# Pairing a minibinder with a helix and a strand edge

A protein surface made of a helix beside a strand edge poses two chemical problems at once. Nonpolar side chains need covering by groups of matching shape, while backbone amides and nearby charges need partners to replace the water they give up. Our example is a putative pterin-4-alpha-carbinolamine dehydratase from Betaproteobacteria, faced by an 86-residue minibinder. All structures and binding effects here are computed predictions, not measurements.

Target sequence: MAQDTQTNTSAAPPRTALSATQLIANLAKVEGWKLHGDGADIAIEKTYHFDNFLKTMSFVNAVAYLAEQQDHHPELLVTYGTCSVRFNTHDVQGVSRSDFECAALVDALAQR

Starting binder: RREEERIERFTLSLGAGRDVLVSIRLPLDEDGEILEDEDGNPYFEVEIIEFFLDDPDVKVSEEEREENSREAGRRLNRLFLRARLQ

The predicted pose of the binder on its target:
């Protein structure tokens, strides 16, 4: 009964703000992602480019589906041929491992 | 005597389409890990390199360069020191 006080992924997923050095190290490893904002609004962001609006929106729809599966949603800025994807973790007023995990999944979508 | 350091480069967005390339130097200990004080705070030095990555024709005035450098410095200080204020 009381021995299930151990860490349990079903009870509390890790949404802890990364330290500054962890953030920079992760950001340096992902191509094209930038640091945006500061303080509670700090985020990571990447702009993807497409030949036309249909391809852009196809990517946008794929990202939306991914965000629903992950229960972690980016902010998107969409133009005719670009989609800027921005992740942060509002609950911890920072950038978390979830943001980088989702960023990697979005990169994989773009490689298709 | 150890003189190894790690230099990380990353892009900092200042907003309104302005990007600044930042170079940060992180001294390393003998094991090749980032040198930290007793509280786990990293030692670091920041060198701010001001460019615009995708627009080579954009020229930045001396005033804008100083403002960009100050803005970048404030954001980086906030990033590394934010836990100390609260």
């Amino acid at each position: 009964m009381a021995q299930d006080t151990q860490t349990n992924t079903s009870a509390a997923p890790p949404r802890t703000a990364l330290s500054a050095t962890q953030l920079i190290a992760n950001l340096a490893k992902v191509e094209g992602w930038k640091l945006h904002g500061d303080g509670a609004d700090i985020a990571i962001e990447k702009t993807y480019h497409f030949d036309n609006f249909l391809k852009t929106m196809s990517f946008v729809n794929a990202v939306a589906y991914l965000a629903e599966q992950q229960d972690h949603h980016p902010e998107l800025l969409v133009t005719y041929g670009t989609c800027s994807v921005r992740f942060n973790t509002h609950d911890v007023q920072g950038v978390s491992r979830s943001d980088f995990e989702c960023a990697a999944l979005v990169d994989a979508l773009a490689q298709r | 005597r150890r003189e190894e350091e790690r230099i990380e480069r990353f892009t900092l967005s200042l907003g309104a389409g302005r990007d600044v390339l930042v170079s940060i130097r992180l001294p390393l200990d003998e094991d090749g890990e980032i040198l930290e004080d007793e509280d786990g705070n990293p030692y670091f030095e920041v060198e701010i390199i001001e460019f615009f990555l995708d627009d080579p024709d954009v020229k930045v005035s001396e005033e804008e360069r100083e403002e960009n450098s100050r803005e970048a410095g404030r954001r980086l200080n906030r990033l590394f020191l934010r836990a100390r204020l609260q």

The target offers a helical face (A20, T21, L23, I24, A25, L27, A28), a strand (K34, L35, H36) and the loop beyond it (G37, D38). The binder's first strand hydrogen-bonds to the backbone of target L35, while its helix reaches target A20, L23 and D38. Each step makes one or more swaps in the parent, the best design so far. Swaps always refer to binder positions.

## 1. L12->I

The L12->I variant is thought to leave the binder better able to bind the target, and it becomes the parent. Both residues pack against target L35 from the binder's first strand, so the contacts do not explain the gain. Isoleucine branches at its beta carbon and favors strand geometry, which may steady this segment.

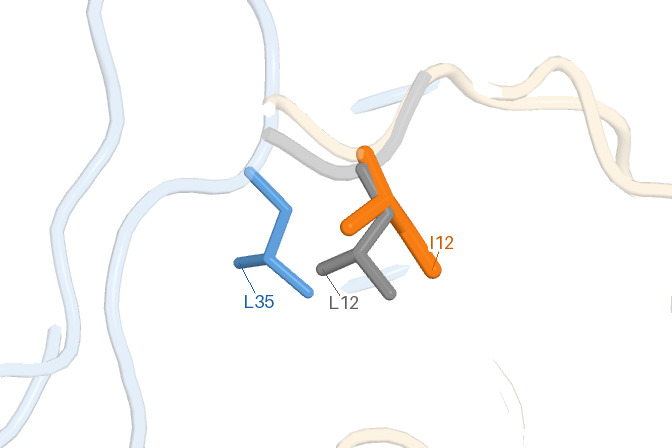
L12->I beside target L35, with the old side chain in gray, the new one in orange and target residues in blue. Only one of the repeated predictions is pictured each time, with dashes for its possible hydrogen bonds; the description keeps to bonds found in a majority of the models.

## 2. R75->H

As far as binding goes, R75->H is predicted to be detrimental, and the parent stays. Arginine on the binder's helix lies against target D38; histidine instead hydrogen-bonds to the backbone of target G37. Contacts from binder E8 to target A25 and binder I12 to target L35 also disappear. A mostly neutral ring is probably a poorer neighbor for aspartate than a cation is.

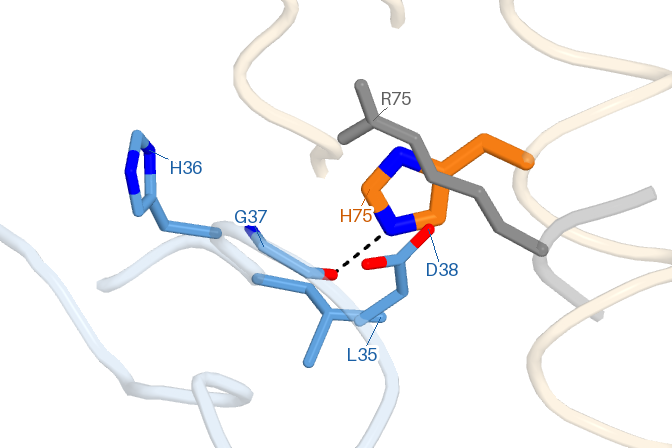
R75->H with target L35, H36, G37 and D38.

## 3. R75->E

With R75->E, the modelled interaction is severely undermined, and the swap is dropped. No reliable bound arrangement emerges, so there are no new contacts to read. Repulsion is a reasonable inference, since an acid replaces the cation next to target D38.

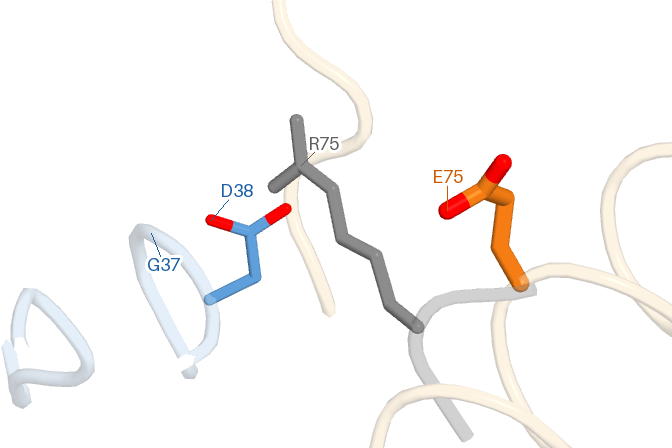
R75->E near target G37 and D38.

## 4. L79->Y

In this model, L79->Y appears to leave the binder much worse at binding, so leucine stays. From the binder's helix, leucine touches target A20, L23 and I42. Tyrosine keeps the latter two and hydrogen-bonds to the backbone of target L18, but loses A20; binder E8 also leaves target A25. The new bond apparently cannot pay for fitting a large, rigid ring here.

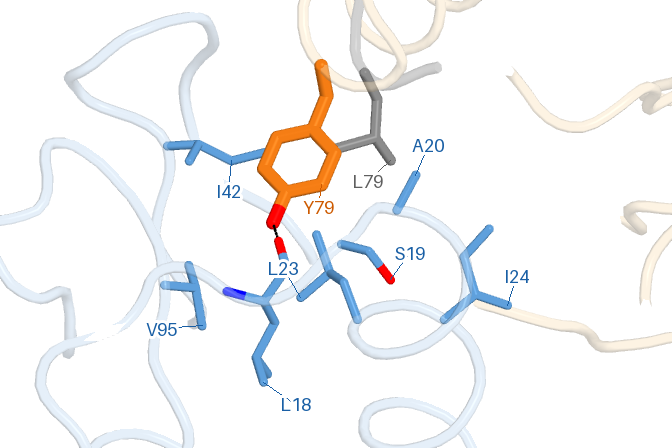
L79->Y among target L18, A20, L23, I24 and I42.

## 5. F10->W and L26->F

The variant with F10->W and L26->F is expected to be far less able to bind, and is set aside. On the first strand, tryptophan keeps phenylalanine's contacts with target I24 and L27 and adds L35. On the second, position 26 moves from target T21 to I24. The whole binder shifts, with its loop residues finding new partners and its own I24 losing target I24. Added bulk may force that shift, though neither swap can be blamed alone.

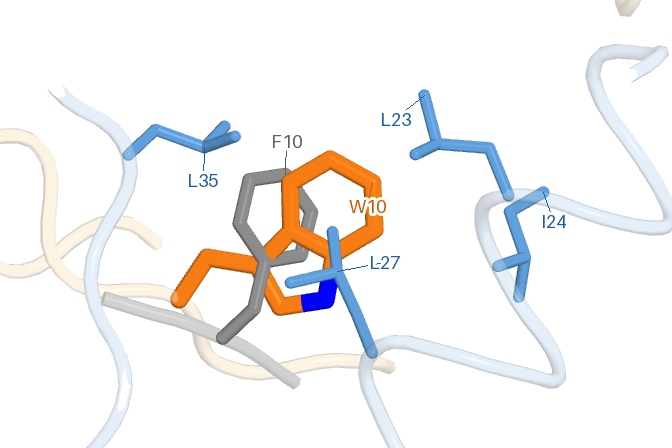
F10->W with target L23, I24, L27 and L35.

## 6. F10->M

For binding, F10->M is computed to be detrimental, and phenylalanine remains. Methionine also touches target I24 and L27, and reaches L35 besides. More neighbors need not mean better packing: a flexible chain probably fills this space less snugly than a flat ring, and costs more to immobilize.

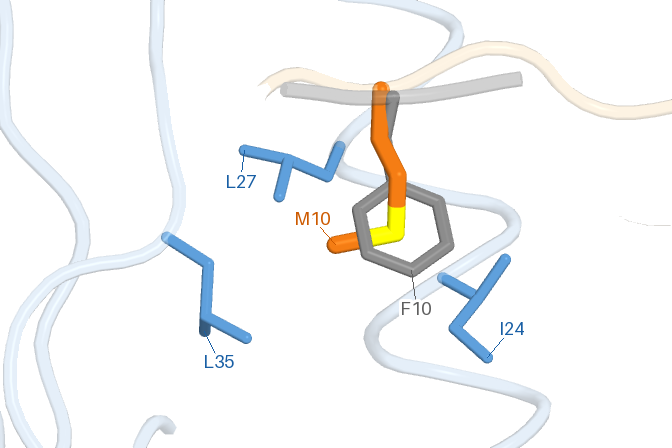
F10->M against target I24, L27 and L35.

## 7. F10->L, I24->L and F80->Y

Together, F10->L, I24->L and F80->Y are predicted to undermine the interaction severely, and the parent is kept. Leucine at 10 holds target L27 but loses target I24, which binder position 24 still touches. Tyrosine at 80 gives up the helix's contact there with target A20. Binder F44 gains target I24, while binder E8 loses both that residue and A25. Thinner coverage of the target helix is a plausible cause, but the swaps cannot be separated.

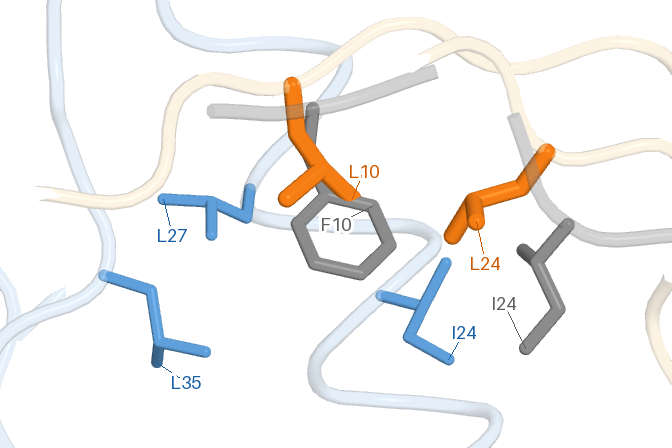
F10->L and I24->L near target I24, L27 and L35.

## 8. I12->F and S13->Y

In the model, I12->F with S13->Y leaves the binder much worse at binding, and neither is retained. Position 12 still meets target L35. Tyrosine at 13 preserves serine's backbone bond to L35 and contact with target K34, and adds target H36. Binder F10 gains target L35 as binder E8 loses target A25. These contacts hardly explain so large a loss; two new rings may crowd the paired strands.

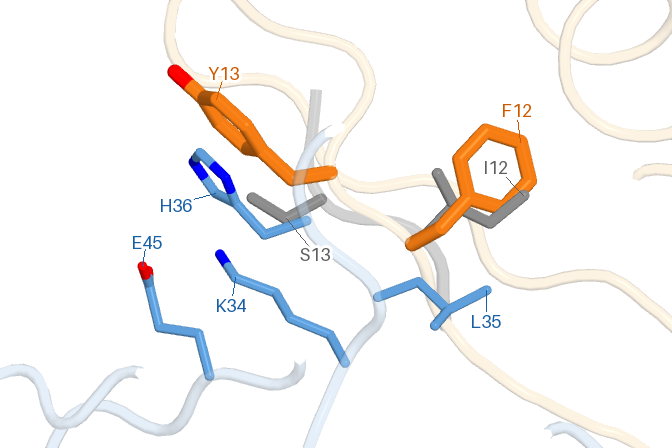
I12->F and S13->Y beside target K34, L35, H36 and E45.

## 9. E8->Y and R75->K

The variant with E8->Y and R75->K is thought to be better able to bind, and becomes the parent. Glutamate on the first strand touches target I24 and A25; tyrosine extends this to A28, and a ring should suit that nonpolar surface better than a carboxylate. Lysine trades arginine's contact with target D38 for a hydrogen bond to the G37 backbone, as histidine does, but stays positive. Binder I34 lets go of target T21. Credit belongs to the pair.

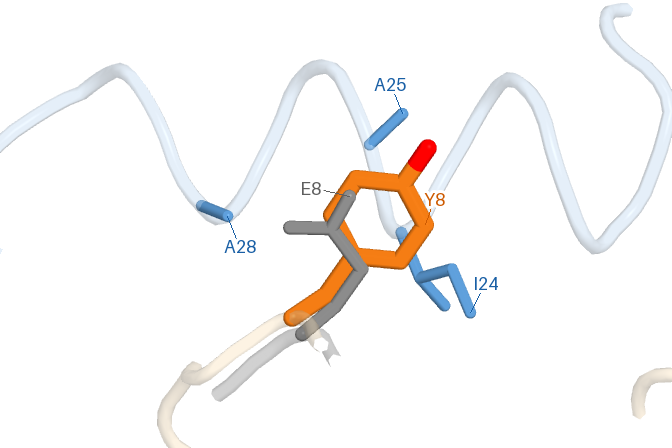
E8->Y over target I24, A25 and A28.

## 10. F10->Y

As far as binding goes, F10->Y is predicted to be highly detrimental, and is discarded. Phenylalanine rests on target I24 and L27, whereas the tyrosine variant cannot be placed on the target with confidence. The only addition is a hydroxyl, which may lack both room and a hydrogen-bond partner among these hydrocarbons.

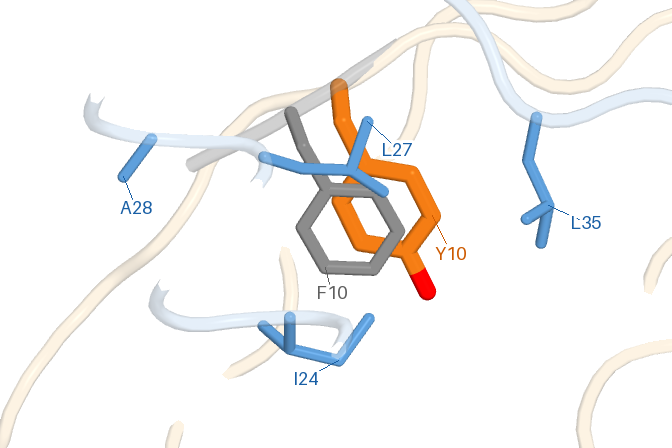
F10->Y near target I24, L27, A28 and L35.

## 11. I24->L and L26->M

With I24->L and L26->M, the computed interaction is essentially undisturbed, so the parent stands. Either isomer at binder position 24 packs against target I24. Leucine at 26 only grazes target T21 and I24, and methionine grazes T21. Binder L79 gains target I24 while binder P42 loses target T21. The second strand seems to tolerate these modest nonpolar exchanges.

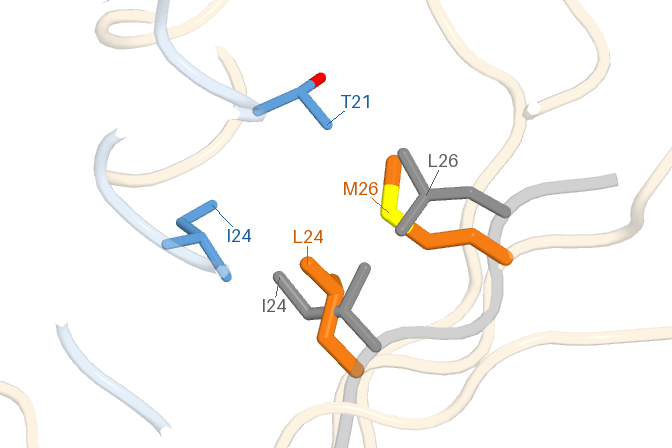
I24->L and L26->M facing target T21 and I24.

## 12. Y8->R, I12->L and I24->L

In this model, Y8->R, I12->L and I24->L appear to leave the binder far worse at binding, and the set is dropped. Arginine keeps target I24 but loses tyrosine's hold on A25 and A28. The leucines preserve their predecessors' contacts with target L35 and I24. Losing the ring is a likely contributor, although reversing the swap from step 1 may also cost something.

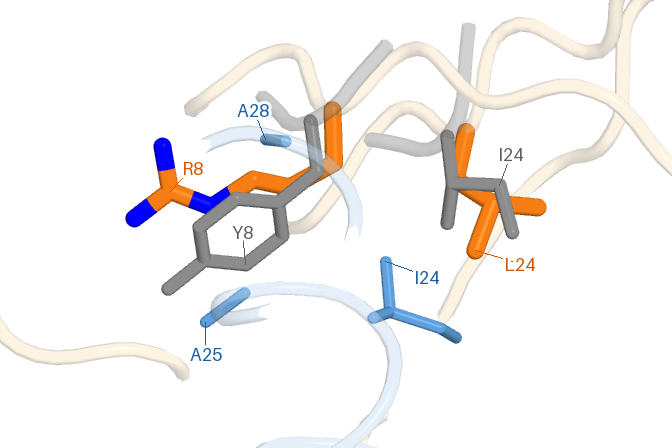
Y8->R and I24->L with target I24, A25 and A28.

## 13. S13->D, I24->L and F80->L

The variant with S13->D, I24->L and F80->L is expected to be better able to bind, and all three pass into the parent. Aspartate keeps serine's backbone bond to target L35, and adds a salt bridge to target K34 and a hydrogen bond to target H36, despite the like charge of target E45 nearby. Leucine at 80 reaches target I24 as well as A20. Binder position 24 keeps target I24, and binder L79 gains it. Both the polar pairing and the helix packing could contribute.

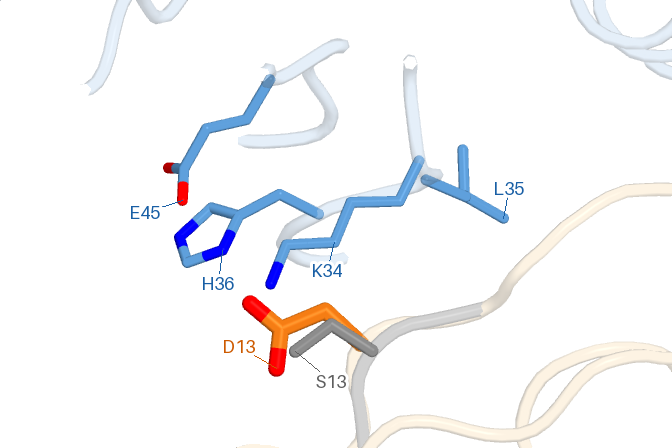
S13->D among target K34, L35, H36 and E45.

## 14. I34->P

For binding, I34->P is predicted to be about neutral, and is not adopted. Isoleucine in this binder loop has no lasting target contact, whereas proline touches target T21, as binder L26 now does. Binder L24 meanwhile loses target I24, so gains and losses may cancel.

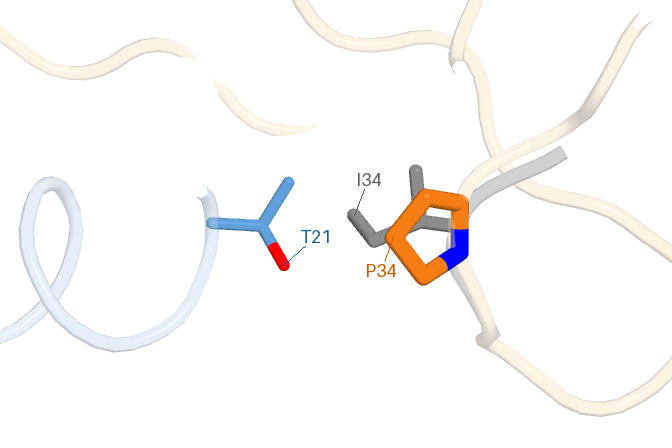
I34->P next to target T21.

## 15. Y8->F, D13->P and L79->E

Under Y8->F, D13->P and L79->E, the modelled interaction is badly undermined, and the parent stays. No dependable complex is found, so we can only reason from the old contacts. Phenylalanine retains the ring that covers target I24, A25 and A28. Proline, however, lacks both an amide hydrogen for strand pairing with target L35 and a charge for target K34. Glutamate brings charge to nonpolar target A20 and I24. Either of these last two swaps could be costly.

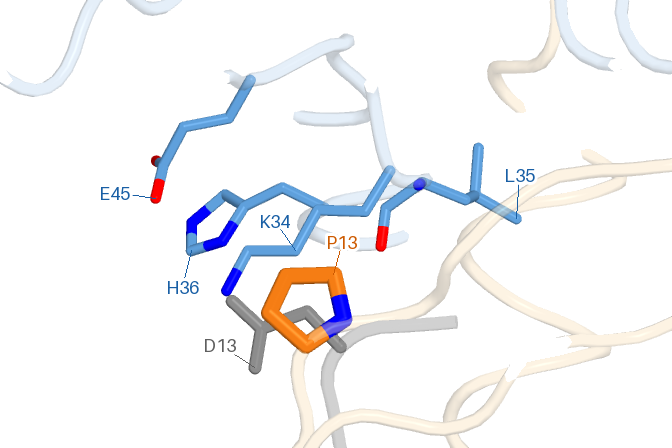
D13->P, with the variant superposed on the parent's pose, beside target K34, L35, H36 and E45.

## 16. L26->M and N77->R

In the model, L26->M with N77->R leaves the binder no better or worse at binding, and the parent is unchanged. Methionine merely brushes target T21, where leucine has no stable contact, and helix position 77 engages the target with neither side chain. Binder L79 picks up target I42, to little apparent effect.

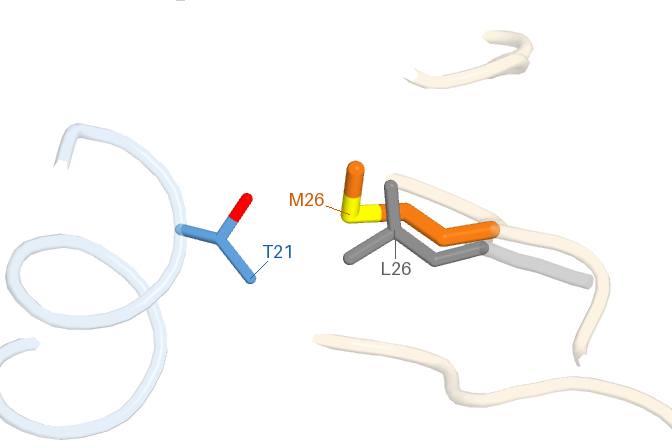
L26->M near target T21.

## 17. A16->K, L35->I and V60->I

The variant with A16->K, L35->I and V60->I is thought to be about as able to bind as the parent, which is retained. All three positions lie in binder loops without persistent target contact before or after, which probably explains the indifference.

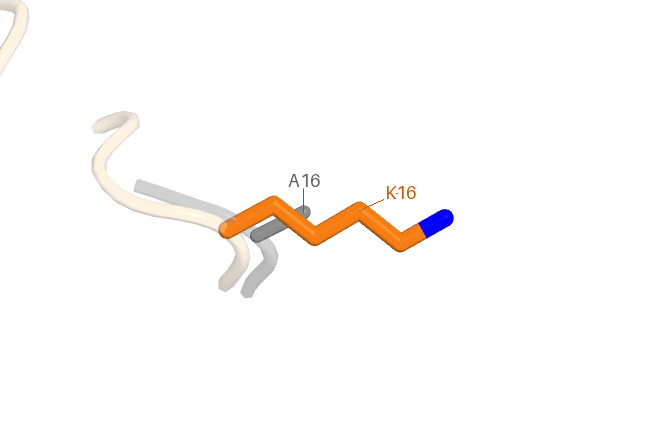
A16->K, with no target residue close enough to be drawn.

## What this target asks of a binder

The best design comes from step 13 and carries E8->Y, L12->I, S13->D, I24->L, R75->K and F80->L. It is predicted to bind far better than the starting design, with a confidently modelled interface.

Final binder: RREEERIYRFTIDLGAGRDVLVSLRLPLDEDGEILEDEDGNPYFEVEIIEFFLDDPDVKVSEEEREENSREAGRKLNRLLLRARLQ

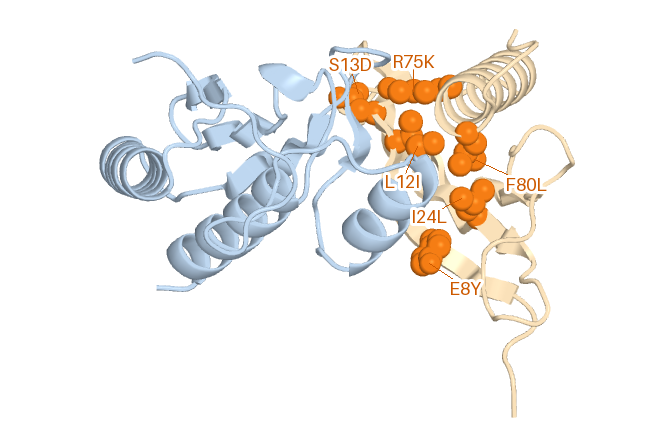
The final complex, with the target in pale blue, the binder in pale orange and side chains that differ from the start as orange spheres.

The predictions favor close nonpolar coverage of the target helix. Binder Y8 spans target I24, A25 and A28, while binder F10, preferred over every replacement tried, covers target I24 and L27. An aliphatic residue at binder position 24 and leucines at 79 and 80 complete the patch around target A20 and I24.

Along the target strand, they favor backbone pairing from binder positions 11 and 13 to target L35, with isoleucine between them and aspartates at binder 13 and 19 facing target K34. Near target G37 and D38, they favor cations at binder 75 and 78. Support for Y8, D13, L24, K75 and L80 comes only from combined swaps.

The predictions argue against tyrosine at binder 10 or 79, methionine at 10, and histidine or an acid at 75. Less directly, they discourage crowding the first strand with rings at 12 and 13, interrupting it with proline, or placing charge against the target's nonpolar helix face. Conservative swaps in binder loops away from the site are expected to matter little.